# A minibinder against a ThiF family protein from Paenibacillus sp. yr247

The target surface covered by this 66-residue minibinder comprised the face of a helix, the edge of a neighbouring strand, and an extended N-terminal segment with a loop nearby. All structures and binding effects described here were computed, and none was measured.

Target sequence: MNSLMYKDHRIPLLQFTIIGVGANGSHFFRSLCQDLRTHLNRPGFDKAPSFKLGHIMLVDGDVCESKNLANQVFDKDDVGEHKVIALAERYGEHYDLPILRYPEYVRDIDTLNNLMGVPEHNPKTTMFMPVLIGMIDNVRP

Starting binder: MSFLQKFLKKNKDVSIIIIDEEGVRKVFDMKFEGNVLSFKAYSPKTKKYRLYILKDGEIYWMDYDS

Predicted structure:
Amino acid sequence: MNSLMYKDHRIPLLQFTIIGVGANGSHFFRSLCQDLRTHLNRPGFDKAPSFKLGHIMLVDGDVCESKNLANQVFDKDDVGEHKVIALAERYGEHYDLPILRYPEYVRDIDTLNNLMGVPEHNPKTTMFMPVLIGMIDNVRP
Amino acid sequence: MSFLQKFLKKNKDVSIIIIDEEGVRKVFDMKFEGNVLSFKAYSPKTKKYRLYILKDGEIYWMDYDS
């Protein structure tokens, strides 16, 4: 017997923080939103959602430029806006998702910890699982 | 194949990290299939890789040898 399947007694609570919403990050975010709507917007079906969702935090200091339209999810109406604000407005309303935005670069771990935050939950019945997604580089602390 | 799976299949430059009681761990093979979210991460406590399955608001997990 090499392994056994176990069940944790707690309900999973996921919270996403996406660092960088350029080409890879913006497409990751869109794909995540599409999948989350499938799994979280099924009230009244015979199955509970796979997990509870805290928020989706978007972090990027960049402003959308016309050169970004070719390989990112932005369009011409987004030019001149902070990328994270444009994404939060477009996808937050469309998918009814809790999108937060931080239109600045994150350079240190203390700032990152503050941005991730901890939602109100009962740690005896809920397993908080913060998820960090990095798109900018592989050496970021 | 979910939208996230299609993206991750094409884009190997994305790092996904969870931060939990086991520590800061890189996640791989994250995917949505039907009503299930699954992913894998190394468990320093058991020194094995662990498969997590989130289904119907519950967490299942299994250590395995890779």
């Amino acid at each position: 017997m090499n392994s056994l399947m176990y069940k944790d007694h707690r309900i999973p609570l996921l919270q996403f923080t996406i660092i960088g919403v350029g080409a890879n990050g913006s497409h990751f975010f869109r794909s995540l939103c599409q999948d989350l709507r499938t799994h979280l917007n099924r009230p009244g079906f015979d199955k509970a959602p796979s997990f509870k969702l805290g928020h989706i935090m978007l972090v990027d200091g960049d402003v959308c430029e016309s050169k970004n339209l070719a390989n990112q999810v932005f369009d011409k109406d987004d030019v001149g806006e902070h990328k994270v604000i444009a994404l939060a407005e477009r996808y937050g309303e469309h998918y009814d998702l809790p999108i937060l935005r931080y239109p600045e670069y994150v350079r240190d771990i203390d700032t990152l910890n503050n941005l991730m935050g901890v939602p109100e939950h009962n740690p005896k019945t809920t397993m908080f699982m913060p998820v960090l997604i990095g798109m900018i580089d592989n050496v970021r602390p | 194949m979910s939208f996230l799976q299609k993206f991750l299949k094409k884009n190997k430059d994305v790092s996904i990290i969870i931060i939990d009681e086991e520590g800061v761990r890189k996640v791989f093979d994250m995917k949505f299939e039907g009503n299930v979210l699954s992913f894998k991460a190394y468990s320093p406590k058991t020194k094995k890789y662990r498969l997590y399955i989130l289904k119907d608001g519950e967490i299942y997990w299994m250590d395995y040898d890779s």

Each variant was built on the template, meaning the best design up to that point, and was compared with it. Swaps and numbered positions always refer to the binder.

## The first helix and the loop before the last strand

The first variant combined F to H at position 7, D to W at position 56 and G to E at position 57, and gave a large predicted loss. It could not be placed on the target with confidence. In the template, binder F7 lay against target N24, H27 and F28, and the backbone of binder G57 hydrogen-bonded to target P49 and S50. A more polar ring, or a side chain in place of flexible glycine, may have disturbed these sites.

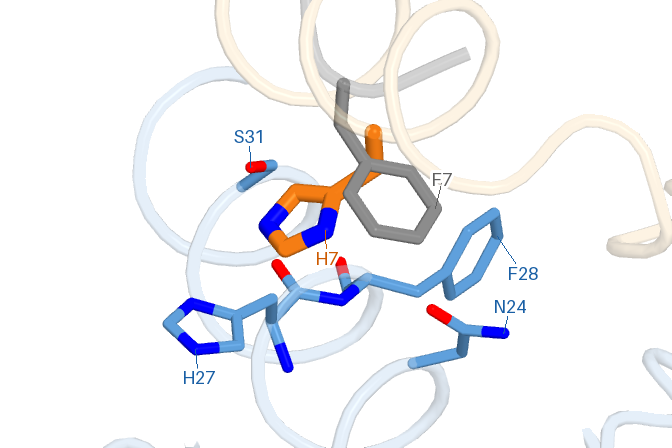
F to H at position 7, overlaid on the earlier design's pose near target N24, H27 and F28, with the old side chain gray, the new one orange and target residues blue. In every panel, a dashed line is a polar contact in that particular model; only those that persist from model to model count as bonds in the text.

With D to S at position 13, D to W at position 56 and E to K at position 58, predicted binding was essentially unchanged, and the template was kept. The serine hydrogen-bonded to target N24 and the tryptophan reached target F45, while position 58 lost its salt bridge to target K7. Gains and losses may have cancelled. The result also suggested that tryptophan alone had not caused the previous loss.

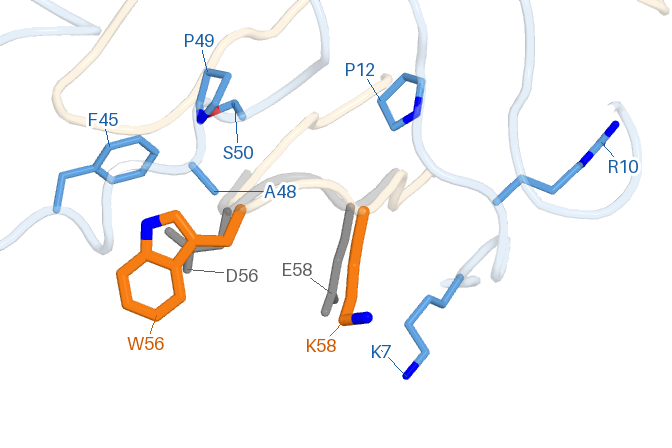
E to K at position 58 and D to W at position 56, with target K7, F45, P49 and S50.

## The paired strands

Swapping I to L at position 18 and W to Y at position 61 was predicted to strengthen binding, and this variant became the template. The isoleucine had only grazed target P130, whereas the leucine packed against target M129. The tyrosine kept the tryptophan's packing and backbone pairing with target Y6. The added hydrophobic contact at position 18 was thus the likelier source of the gain.

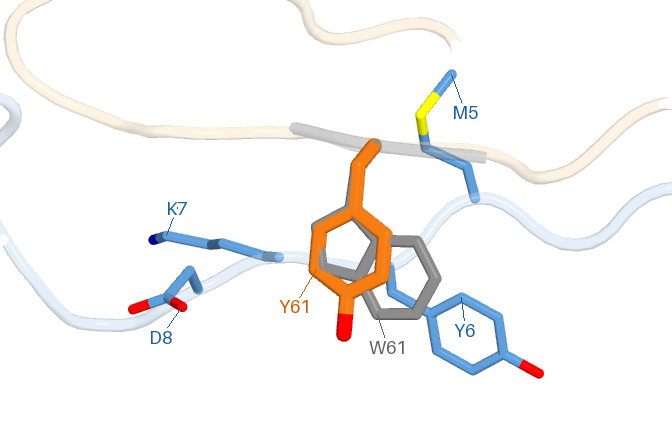
W to Y at position 61, with target M5, Y6, K7 and D8.

The combination of S to L at position 15, I to F at position 17 and N to D at position 35 scored above the template and replaced it. The leucine retained the backbone hydrogen bond to target G134 and added packing on target I136, a nonpolar partner that serine had left unused. Positions 17 and 35 kept their contacts, while binder Y52 and L54 gained contact with target M129. The effects of the individual swaps were not separated.

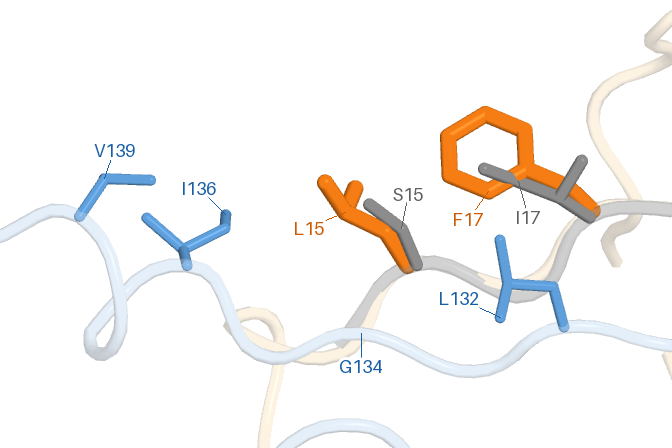
S to L at position 15 and I to F at position 17, with target L132, G134 and I136.

A predicted loss followed V to P at position 14 with L to K at position 15. The valine had rested on target F28 and M135, but the proline only brushed M135, and the lysine left target I136. Proline generally fits poorly in a strand and lysine is a weak partner for a nonpolar surface, so both may have contributed.

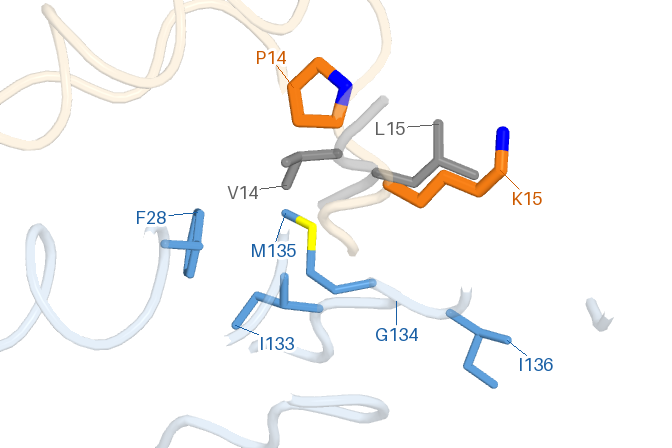
V to P at position 14 and L to K at position 15, with target F28, G134, M135 and I136.

D to V at position 13, together with M to E at position 62, was predicted to diminish binding. In this template the aspartate hydrogen-bonded to target N24, which valine could only pack against. The glutamate formed a hydrogen bond to target S3 but lost the methionine's contact with target L4. Position 13 may prefer a small polar group, consistent with the serine tolerated earlier.

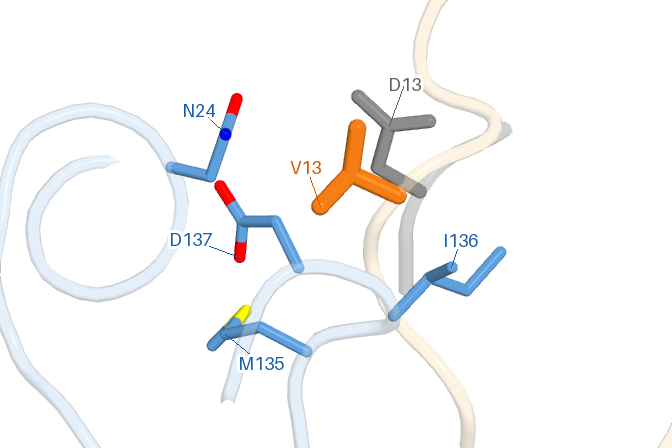
D to V at position 13, with target N24, M135 and I136.

The variant carrying V to A at position 14 and I to T at position 59 scored below the template. Alanine, like proline, failed to reach target F28. Threonine kept the backbone pairing with target D8 and the contact with M127, but no longer packed on D8 or P12. Both swaps removed nonpolar bulk, which probably left the interface less well filled.

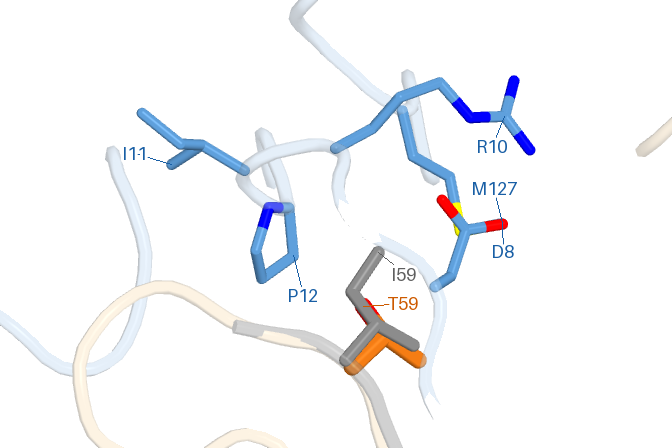
I to T at position 59, with target D8, P12 and M127.

## The face of the target helix

Three swaps, S to E at position 2, F to R at position 3 and E to R at position 58, were predicted to weaken binding. Position 2 lost its hydrogen bond to target D35 and made a backbone one to target S31. The arginine at position 3 formed a salt bridge with target D35 but gave up the ring's packing on S31 and Q34. The other arginine placed a positive charge near target K7. Because lysine had been tolerated at position 58, the changes at positions 2 and 3 may have mattered more.

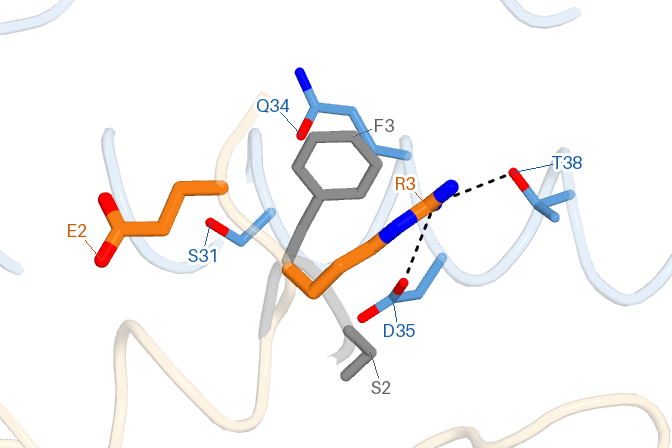
S to E at position 2 and F to R at position 3, with target S31, Q34 and D35.

F to I at position 7 with I to V at position 19 produced a large predicted loss. The isoleucine touched target H27, F28 and S31 but not N24, and the shorter valine kept target M116 while losing L132. A branched side chain may have been a poor substitute for the flat ring at position 7.

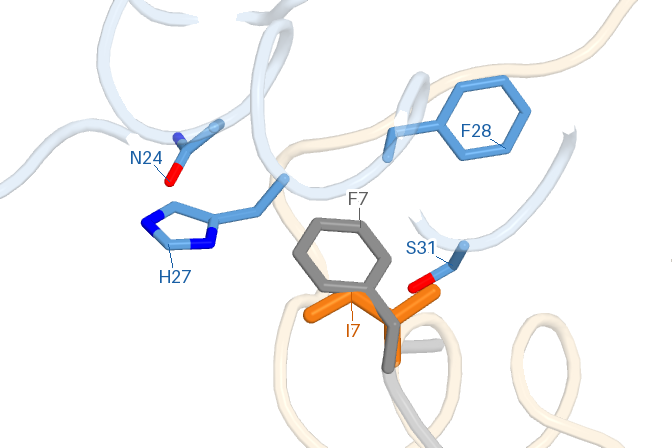
F to I at position 7, with target N24, H27, F28 and S31.

The next variant, with L to I at position 8, F to I at position 32 and D to F at position 56, scored far below the template. Position 8 largely withdrew from target F28. Position 32 still met target D35 and H39 but lost the hydrophobic L36 and F51, and position 56 remained marginal to the interface. Reduced packing on the target's nonpolar residues was the probable cause.

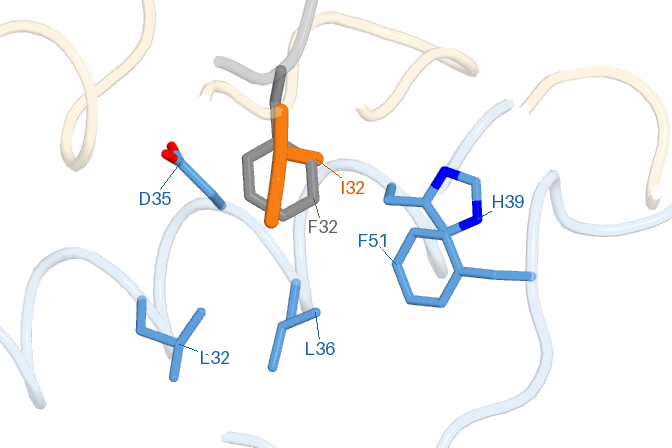
F to I at position 32, with target D35, L36, H39 and F51.

Introducing F to E at position 3 and F to L at position 7 was predicted to weaken binding sharply. The glutamate kept the backbone hydrogen bond to target D35 but stopped packing on it, and brought a negative charge toward that acidic residue. Leucine, like isoleucine before it, traded target N24 for S31. Removing both rings probably loosened the fit between the helices.

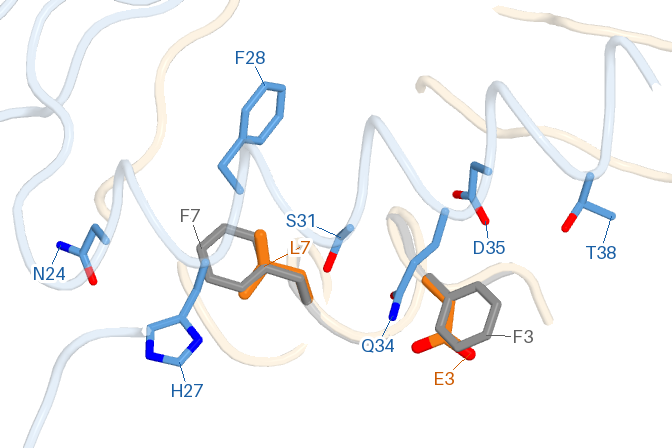
F to E at position 3 and F to L at position 7, with target N24, F28, S31 and D35.

## The binder's sheet and the adjoining helix

A large predicted loss resulted from I to Y at position 59 with D to S at position 63. The tyrosine met the same target residues as the isoleucine, D8, P12 and M127, and the serine added a backbone hydrogen bond to target S3. These contacts did not explain the outcome, although the larger ring may have crowded the site.

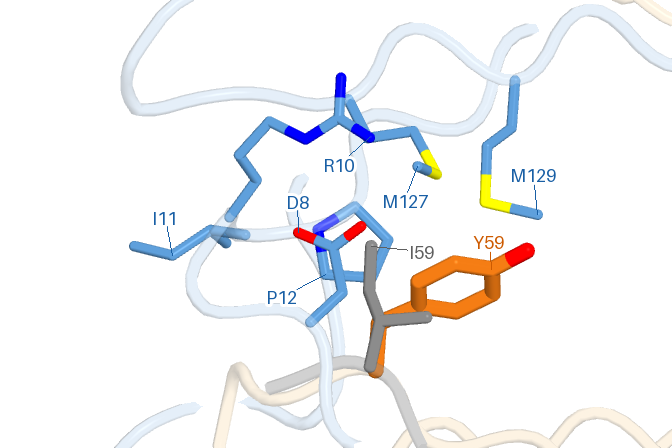
I to Y at position 59, with target D8, P12 and M127.

Pairing F to L at position 7 with L to A at position 54 was predicted to diminish binding greatly. Position 7 again lost target N24. The alanine retained target P12 but was too short for L14 and M129, and binder G57 lost its backbone bond to target S50. The smaller side chain may have left a cavity between the two proteins.

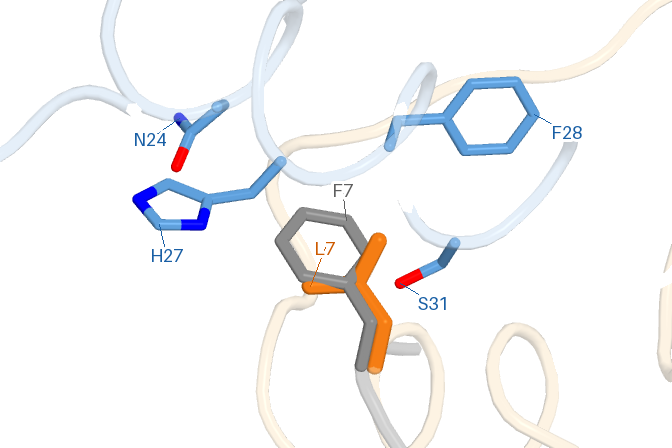
F to L at position 7, with target N24, H27 and F28.

The variant with F to L at position 17 and Y to W at position 61 scored about level with the template, which was retained. Backbone pairing with target L132 and Y6 persisted, and the leucine added packing on L132. Both positions appeared tolerant, which pointed to their companion swaps as the likelier sources of the earlier gains.

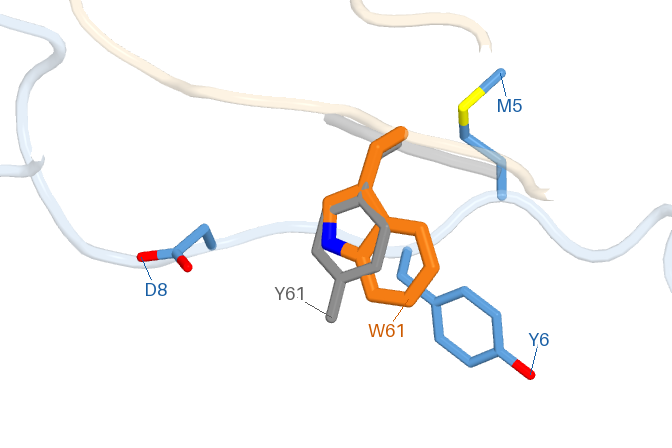
Y to W at position 61, with target M5, Y6 and D8.

S to D at position 2 and L to S at position 15 together gave a predicted loss. The aspartate lost the hydrogen bond to target D35, plausibly through repulsion between like charges. The serine kept the backbone bond to target G134 but, like lysine earlier, made no side-chain contact with target I136.

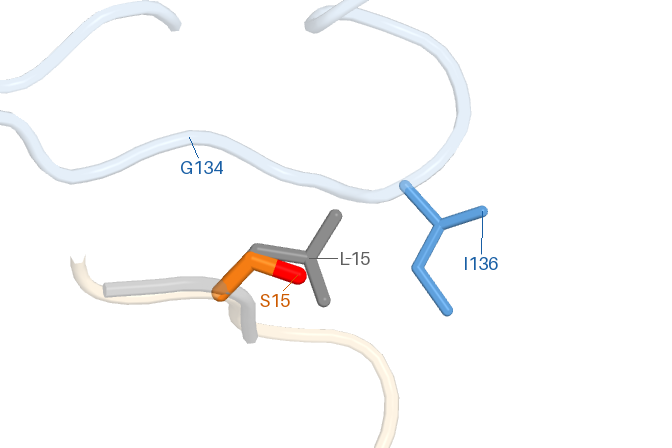
L to S at position 15, with target G134 and I136.

Combining Q to N at position 5, L to S at position 18 and E to L at position 58 was predicted to weaken binding considerably. Position 5 stayed peripheral. The serine lost target M129 and scarcely reached P130, and the leucine could not form a salt bridge with target K7. Since that bridge had been lost before without a net penalty, the missing packing at position 18 was the stronger suspect.

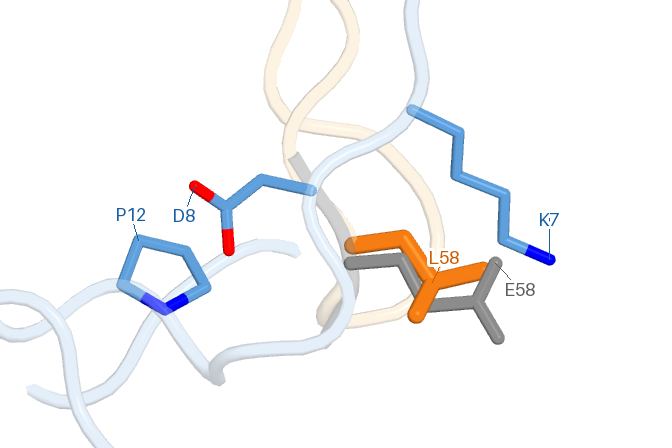
E to L at position 58, with target K7, D8 and P12.

With F to I at position 7 and L to V at position 54, the design scored far below the template. The isoleucine packed only on target F28. The valine touched target P12 and S50 but, like alanine, missed L14 and M129, and binder G57 lost its backbone bond to target P49. Both sites seemed to need the reach of their original side chains.

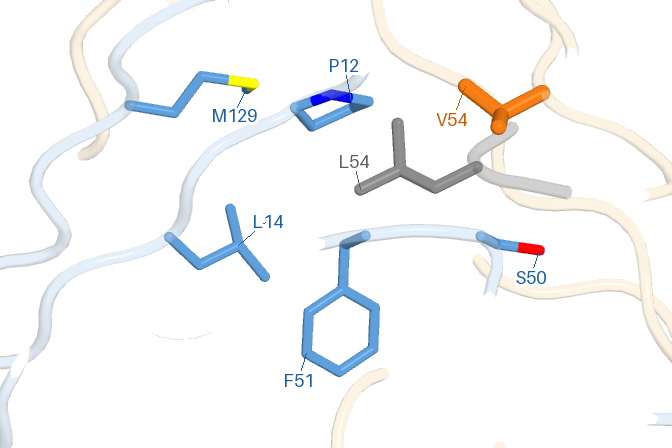
L to V at position 54, with target P12, L14, S50 and M129.

## What the target favored

The best design carried S to L at position 15, I to F at position 17, I to L at position 18, N to D at position 35 and W to Y at position 61. It scored above the starting binder, and its interface was predicted with confidence.

Final binder: MSFLQKFLKKNKDVLIFLIDEEGVRKVFDMKFEGDVLSFKAYSPKTKKYRLYILKDGEIYYMDYDS

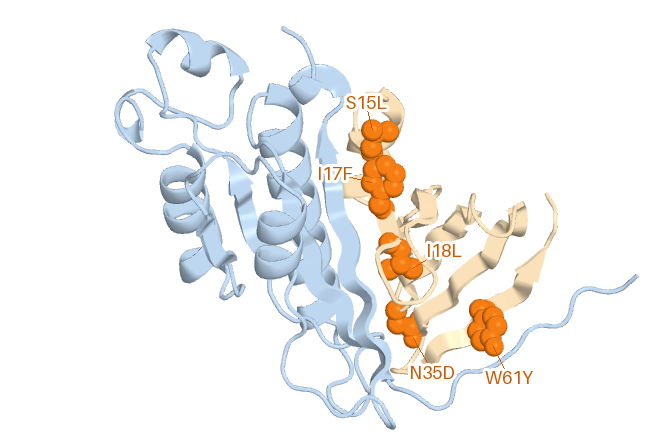
The final complex, with the target pale blue, the binder pale orange and side chains that differ from the start as orange spheres.

The predictions favored backbone pairing along two target segments, L132 to I136 and Y6 to D8, supported by closely fitted hydrophobic side chains. On the binder's first strand, these were valine at position 14 for target F28, leucine at 15 for target I136, leucine at 18 for target M129 and isoleucine at 19 for target L132. Leucine at 54 and isoleucine at 59 suited the surface around target P12. Against the target helix, the predictions favored phenylalanine at positions 3, 7 and 32, leucine at 8, and serine at 2 to hydrogen-bond with target D35. Positions 17 and 61 accepted alternative bulky residues.

Every variant that replaced binder F7 showed a large predicted loss, although each also carried other swaps, so this and the other assignments remain inferences. The predictions argued against shortening hydrophobic side chains or making them polar, placing proline in the first strand, putting tyrosine at position 59, and bringing acidic groups near target D35.